# A minibinder against the active-site face of thioredoxin

The binder covered the surface around the active-site WCGLC motif of a thioredoxin from the Terrabacteria group. There an exposed tryptophan lies between the start of a helix bearing leucine and phenylalanine and a neighbouring loop with accessible backbone groups. The binder, a minibinder of 77 residues, laid two helices across this surface.

Target sequence: MVFSVSSISEKDFKQEVLASPVPVLVHFWAPWCGLCRFIDPLLLAFQAEWAGQVKLIGINADENLKLANTYRLTNLPTLLFFENGRVSHRLDGFKGRDDLRRLLENLMTERISA

Starting design: DPELAEKRRQVRLWARFARLQLAKVRELQRSLREGDPGDTPEDRAEKRHMLRIWIRVYRRNRRLAAEARRQVAALLA

Modelled complex:
Amino acid sequence: MVFSVSSISEKDFKQEVLASPVPVLVHFWAPWCGLCRFIDPLLLAFQAEWAGQVKLIGINADENLKLANTYRLTNLPTLLFFENGRVSHRLDGFKGRDDLRRLLENLMTERISA
Amino acid sequence: DPELAEKRRQVRLWARFARLQLAKVRELQRSLREGDPGDTPEDRAEKRHMLRIWIRVYRRNRRLAAEARRQVAALLA
């Protein structure tokens, strides 16, 4: 399965996510997760819309169990929004693309107002 | 009917991924039961955690398939 979102592993996490100068939306996914596949086009559109202001990074949870455990994942997909090296928002349990789009829109509207 | 065709596609999609997820669940259960060379207690704890996630994902895909089947039945009524 080919994912169009850039993916990293545990070894790059500190530099690419925790030390990032811009917020990072981290997408925890796995190859045999159907809903993960359904949301990829939405995530690519989000990345294009917010290029330069937010980084989008994928992590294969099945290959990065320590990160999955560290961030206490309970489901897939799980999206974590990192700001200044800390999780500021957790997006999981959504039912599909429309639900996730609404959550992402609310997240970014909140940031603009801040 | 494009709506019926899409719902039938969803039935097949969720069922297919449920089967793949069940296979992953069984792989992790075998690994925890039989042990893999080099696994530490921490490695096994991480596998048990991932097993819980995969069971949850599996159950969700079964629910999605059931819902899609009901929607197909409603469209055919």

Nothing was measured in a lab, and both the structures and the effects described here were predicted by computer. Each step made one or more replacements in the reference, meaning the best design up to that point, and was compared with it. Residues belong to the binder unless marked as the target's.

## Around the target's W32 and L65

In step 1, W54A was predicted to impair binding. On helix 2, W54 had rested against target A30, W32 and L76 and formed a hydrogen bond with target D62. The variant could not be placed reliably on the target, but alanine's methyl group would presumably leave most of the indole's space empty.

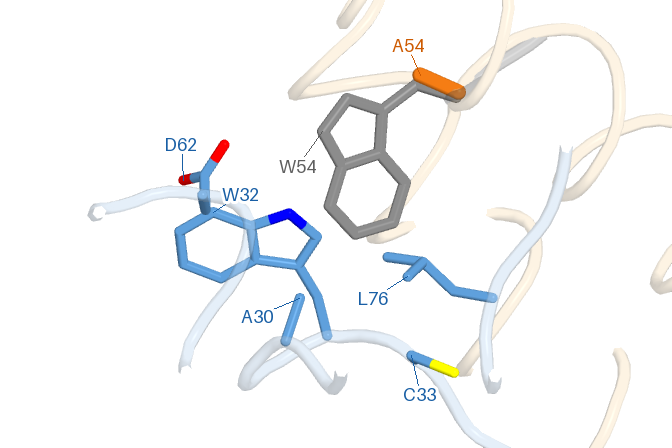
W54A overlaid on the reference pose near target A30, W32, D62 and L76, with the old side chain gray, the new one orange and target residues blue. In every panel, a dashed line is a polar contact in that particular model; the discussion ignores those that don't recur across predictions.

Step 2, F17K, weakened the modelled interaction. The ring of F17, on helix 1, had covered target W32, C33, G34 and R37. No dependable arrangement emerged for the variant. Lysine gave up the flat ring and would have brought a positive charge near target R37, either of which could have hurt.

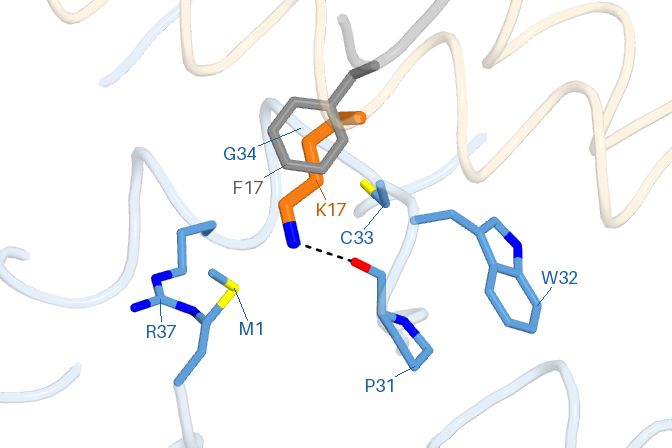
F17K beside target W32, C33, G34 and R37.

With W54N in step 3, the design ranked worse. Its placement was uncertain, so the new contacts could not be read. Asparagine could in principle donate a hydrogen bond to target D62, but it is probably too short to reach as tryptophan did, or to span target W32 and L76.

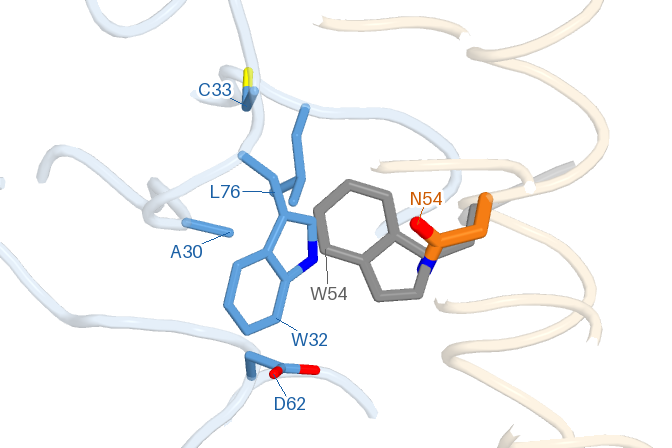
W54N overlaid on the reference pose, with target A30, W32, D62 and L76.

The predicted effect of M50L in step 4 was negative. M50, on helix 2, had lain against target A61 and L65, and the variant had no trustworthy binding position. Leucine is also hydrophobic, so this patch may have needed methionine's longer, unbranched shape.

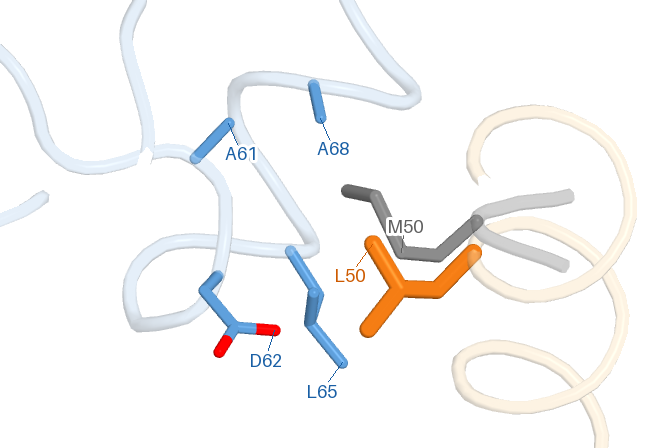
M50L next to target A61, D62, L65 and A68.

## The target's G34 to F38 stretch and L73 to L76 loop

Step 5 combined W14F + H49N + W54A and ranked worse. W14 had touched target G34, L35 and F38, while H49 had hydrogen-bonded to target N69 and the backbone of target L73. The new complex was too uncertain to interpret. W54A had been unfavorable alone and could account for the result, so little was learned about the other two.

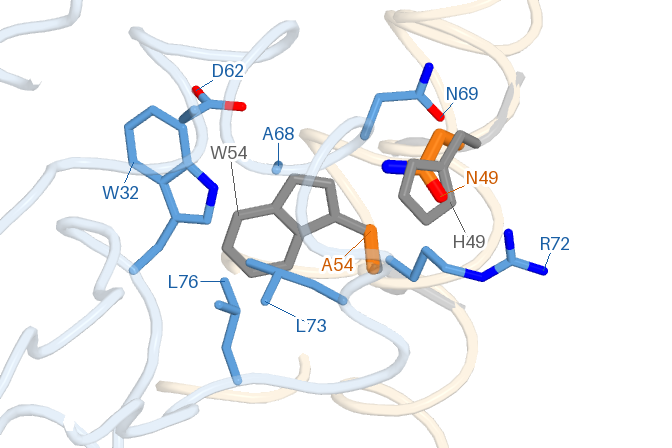
W54A and H49N overlaid on the reference pose, among target W32, D62, N69, L73 and L76.

In step 6, W14F + F17H + Q21A made the modelled interaction much stronger, and the variant became the reference. All three helix 1 side chains shrank. F14 kept target G34 and F38 but left L35, and H17 kept target W32, C33 and G34 but left R37. A21 still touched target W32, without glutamine's hydrogen bond to its backbone.

On helix 2, V57 gained contact with target W32, and N61 formed hydrogen bonds to the backbone of target W32 and G34. Meanwhile E46, H49 and I53 lost touch with target K66, R72 and L76, respectively. A slimmer helix 1 may have let helix 2 settle against the active-site motif, though no single replacement could be credited.

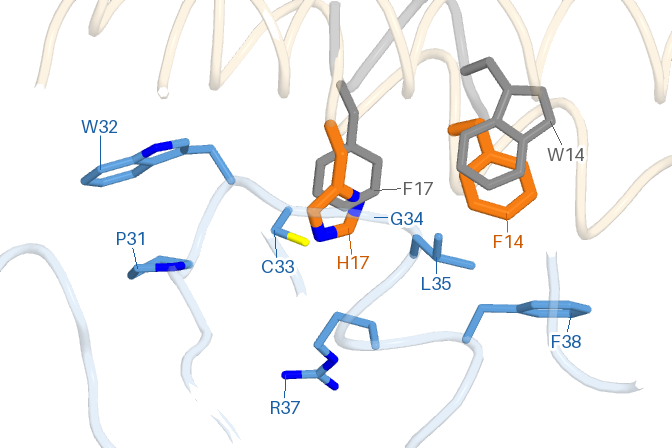
F17H and W14F along target W32, G34, L35, R37 and F38.

R60Q, in step 7, was predicted to improve binding greatly and was carried forward with the previous three replacements. Like arginine, glutamine at this helix 2 position touched target L35 and hydrogen-bonded to the backbone of target L76. Elsewhere, a salt bridge appeared between E6 and target R97. The unchanged local contacts did not explain the gain, although a neutral amide may be less costly than a charged group to bury beside leucine.

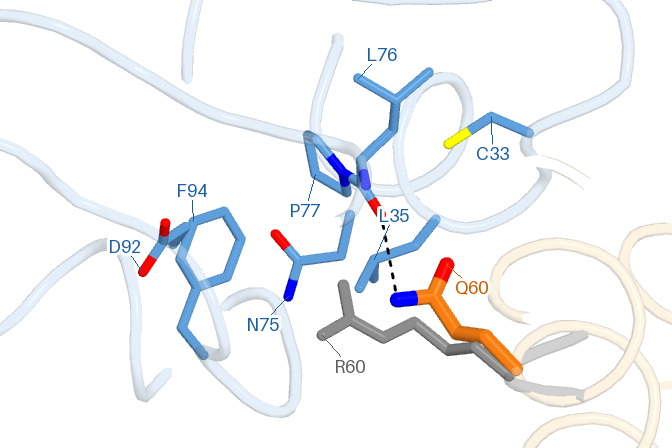
R60Q near target L35, N75, L76 and P77.

## The active-site motif and its flanks

Step 8 introduced H17V, which ranked far worse. In the current reference, H17 lay across target W32, C33 and G34 and also reached target R37. The valine variant could not be positioned with confidence. A short, branched side chain probably covered this stretch poorly, and valine is also a weak helix former.

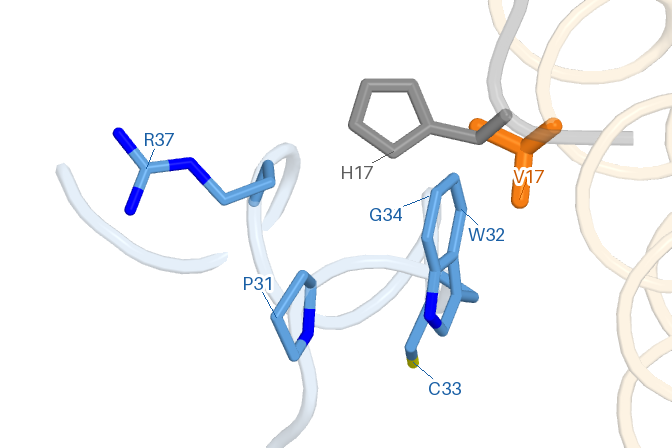
H17V facing target W32, C33, G34 and R37.

For L20W + E46W + H49L in step 9, the predicted effect was strongly negative. L20 had leaned on target W32, E46 had only grazed target L65 and K66, and H49 had hydrogen-bonded to the backbone of target L73. Leucine cannot make that bond, and the tryptophans may have crowded the interface. Without a reliable structure or single replacements, the causes stayed unresolved.

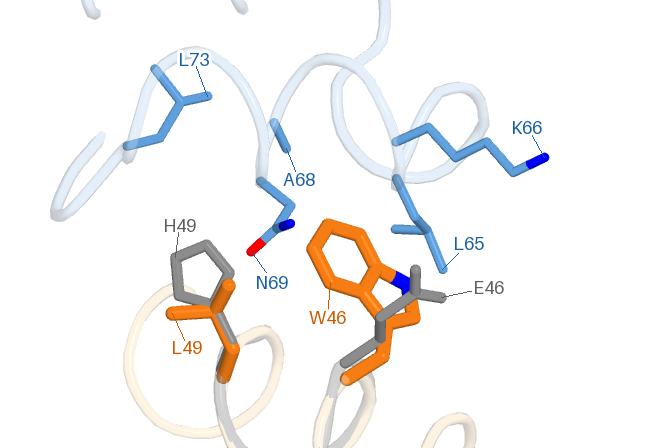
E46W and H49L overlaid on the reference pose, near target L65, K66, N69 and L73.

The modelled interaction became much weaker with L13M + R56P + L64P in step 10. M13 stayed on target F38. P56 touched target N75 instead of hydrogen-bonding to the backbone of target T74, and P64 lost leucine's contact with target L35. A21 and K24 also came away from target W32. Proline lacks the backbone NH that a helix needs, so distortion of helix 2 was a plausible cause.

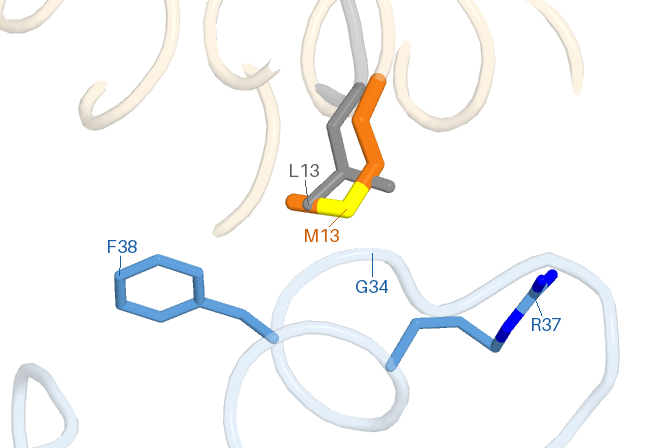
L13M, one of this step's replacements, with target G34, R37 and F38.

Step 11 made L13M alone, and the ranking was essentially unchanged, so the reference kept leucine. Both hydrophobic side chains met target F38, which pointed to the prolines as the trouble in step 10. The salt bridge from E6 to target R97 disappeared at no evident cost, suggesting that it mattered little.

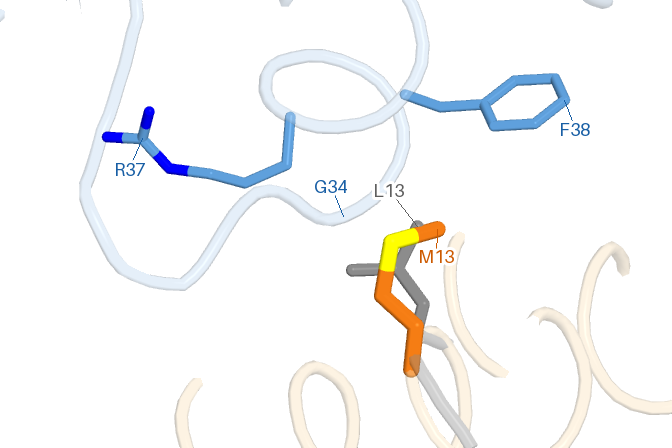
L13M beside target G34, R37 and F38.

In step 12, H17W was predicted to impair binding severely. Tryptophan retained target W32, G34 and R37 but lost C33, and L20 parted from target W32. New contacts from E46, H49 and M50 to target N69, R72 and A68, respectively, did not compensate. The larger ring may have tilted the binder out of its fit around the motif.

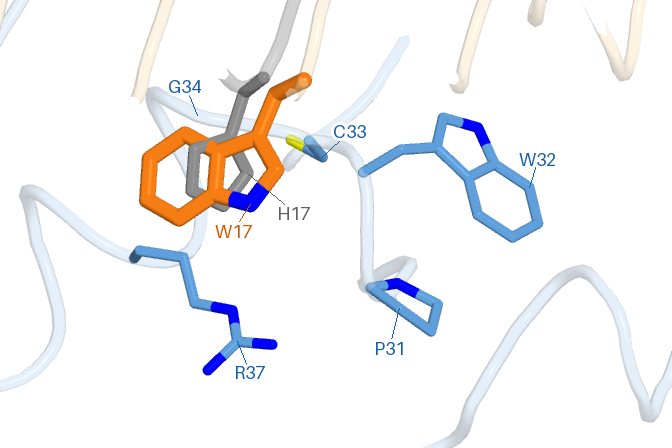
H17W against target W32, C33, G34 and R37.

H17L + L20F + A21W, in step 13, ranked far worse. All three positions had touched target W32, but the binder now sat differently. L17 only brushed target N69 and R72, F20 met target R72 and T74, and W21 contacted those same target residues, hydrogen-bonding to N69. The added bulk probably no longer fitted around the target's tryptophan.

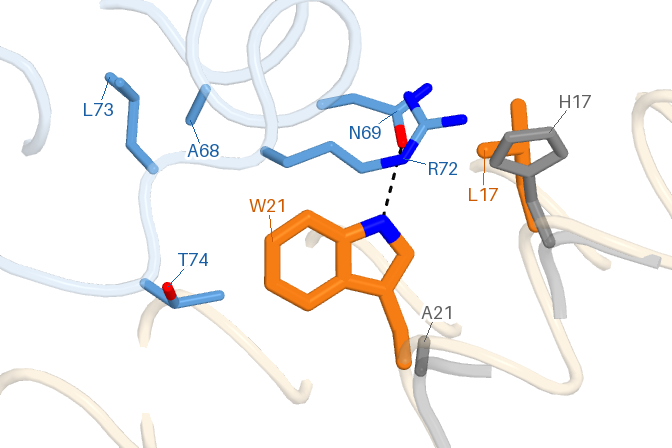
H17L and A21W near target N69, R72 and T74, with the reference binder overlaid on the variant's pose.

Step 14, Q10M, had a neutral predicted effect and was not kept. Either side chain rested on target F38 from helix 1, so extra hydrophobicity at this edge seemed to add nothing. H17 lost its contact with target R37 without an apparent penalty.

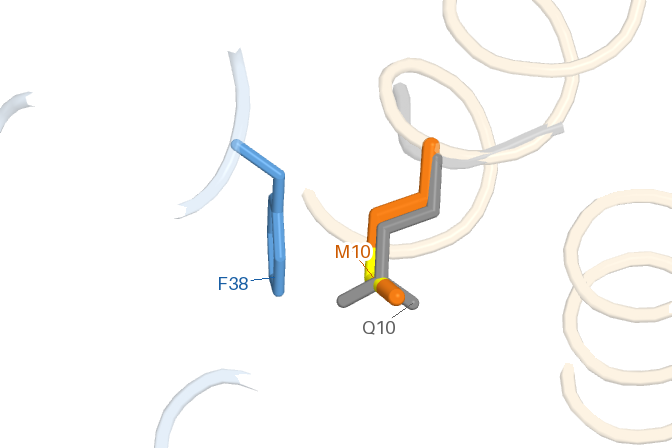
Q10M next to target F38.

## Both helices around the target's W32 and L76

With E6R + W54N + Q60E in step 15, the modelled interaction got much weaker, and no credible complex emerged. E6R put a like charge where there had been a salt bridge to target R97. W54N again removed the large ring from target W32 and L76. Q60E placed a charge by target L35, and a carboxylate cannot donate a hydrogen bond to the target's backbone. Only W54N had been shown to be unfavorable alone.

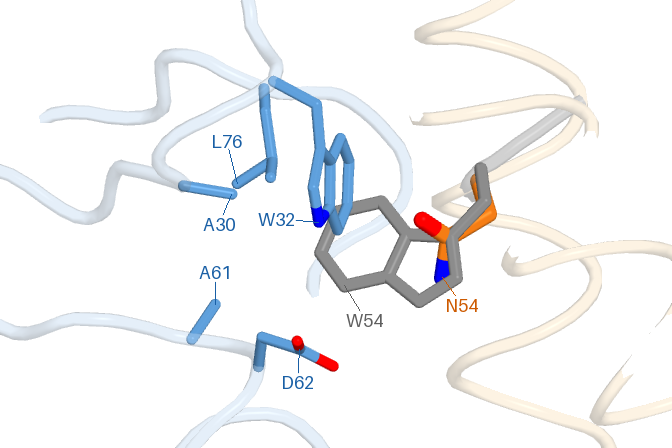
W54N among target A30, W32, A61, D62 and L76.

The predicted effect of A21E in step 16 was strongly negative. Glutamate kept target W32, added target C33 and hydrogen-bonded to the backbone of target G34, while N61 lost its bond to the backbone of target W32. Partly burying a charge and disturbing N61 probably cost more than the new contacts returned.

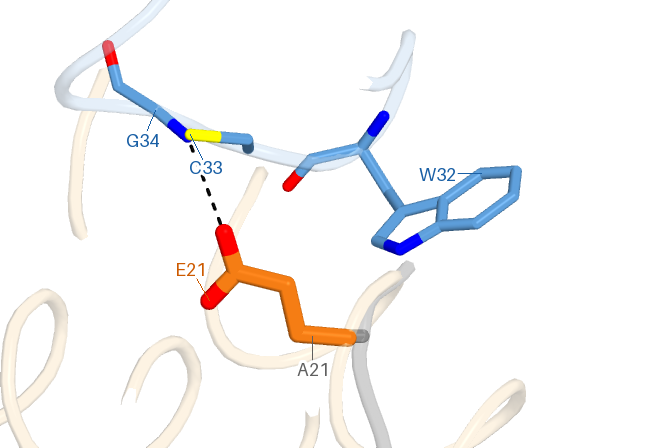
A21E beside target W32, C33 and G34.

Step 17 made H17Y, which ranked worse. Tyrosine touched target W32, C33, G34 and R37 just as histidine had, so the contacts did not explain the drop. It was milder than with valine or tryptophan, consistent with a site suited to a compact, flat ring.

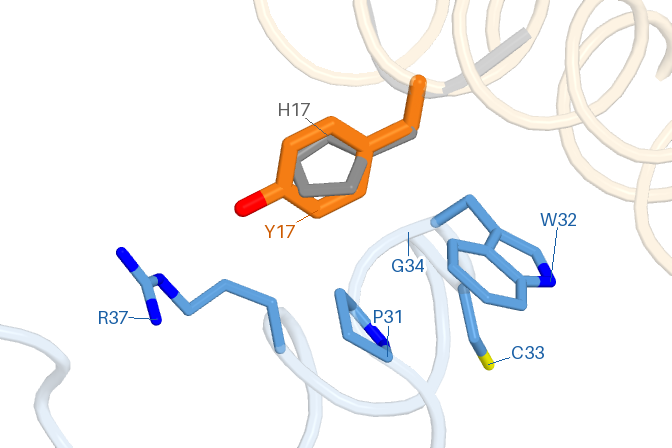
H17Y over target W32, C33, G34 and R37.

In step 18, A21M + E46V + Q60M was predicted to impair binding greatly. M21 remained on target W32, but V57 lost contact with that residue. M60 only skimmed target L35 and K95 and lacked the hydrogen bond to the backbone of target L76. Contacts from V46 to target L65 and N69 did not make up the difference. Crowding at position 21 and the missing bond at 60 were both plausible causes.

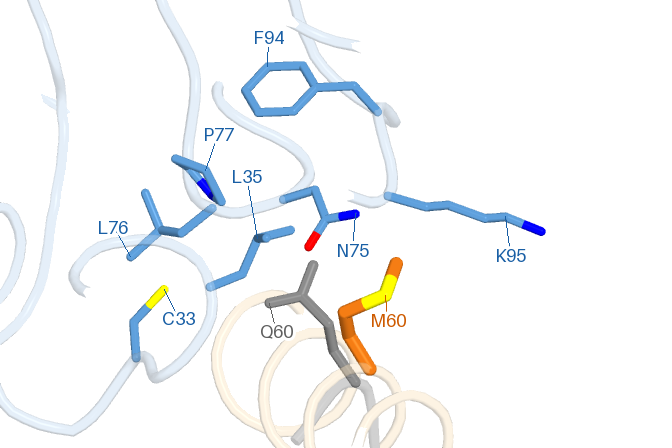
Q60M near target L35, L76, P77 and K95.

H17Y + I53E + V57K ranked far worse in step 19. I53 had lain along target L73, T74 and N75, and V57 had nestled among target W32, C33 and L76. The variant's position could not be established. H17Y had been unfavorable alone, and charges at two hydrophobic positions probably deepened the loss.

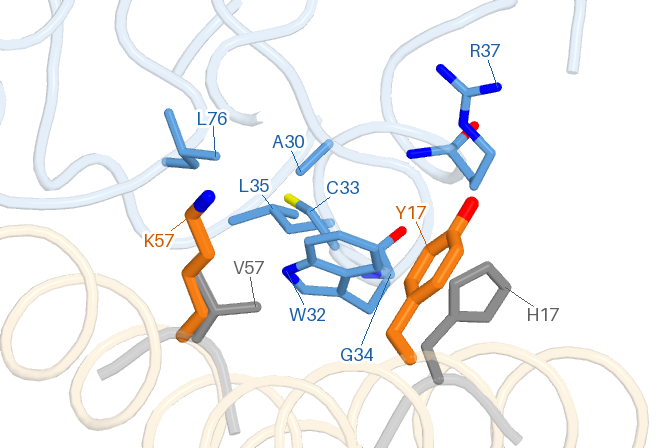
H17Y and V57K overlaid on the reference pose, with target W32, C33, G34, R37 and L76.

## The whole interface

The best design came from step 7 and carried W14F + F17H + Q21A + R60Q. It ranked far better than the start, and its interface was predicted with confidence.

Best design: DPELAEKRRQVRLFARHARLALAKVRELQRSLREGDPGDTPEDRAEKRHMLRIWIRVYRQNRRLAAEARRQVAALLA

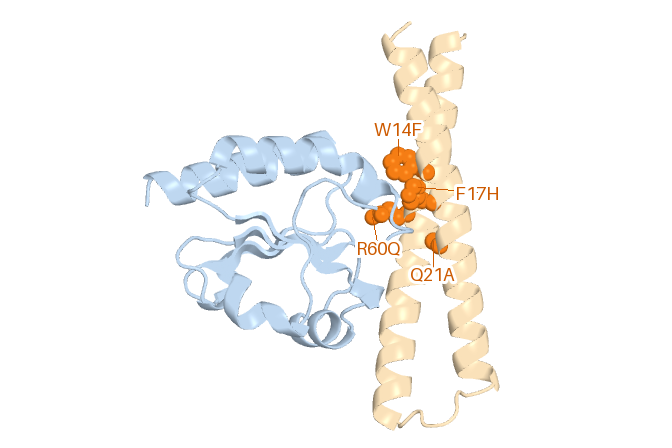
The whole complex, with the target pale blue, the binder pale orange and side chains that differ from the start as orange spheres.

The predictions favored a binder that enclosed target W32 with closely fitting side chains: a large indole at 54, a compact histidine ring at 17, a small alanine at 21, and hydrophobic L20 and V57. K24 also lay against that tryptophan and paired with target D62. On the flanks, methionine at 50 suited target A61 and L65 better than leucine, while F14 and the more tolerant positions 10 and 13 covered target F38.

Polar side chains mostly engaged the target's backbone: H49, R56 and Q60 along the L73 to L76 loop, and N61 at the active-site motif. At 60, neutral glutamine was much preferred to arginine.

The predictions disfavored shrinking W54, exchanging H17 for valine or a larger ring, and putting glutamate at 21. Combined replacements also argued, less directly, against bulk at 20 and 21, charges at 53 and 57, and prolines in helix 2.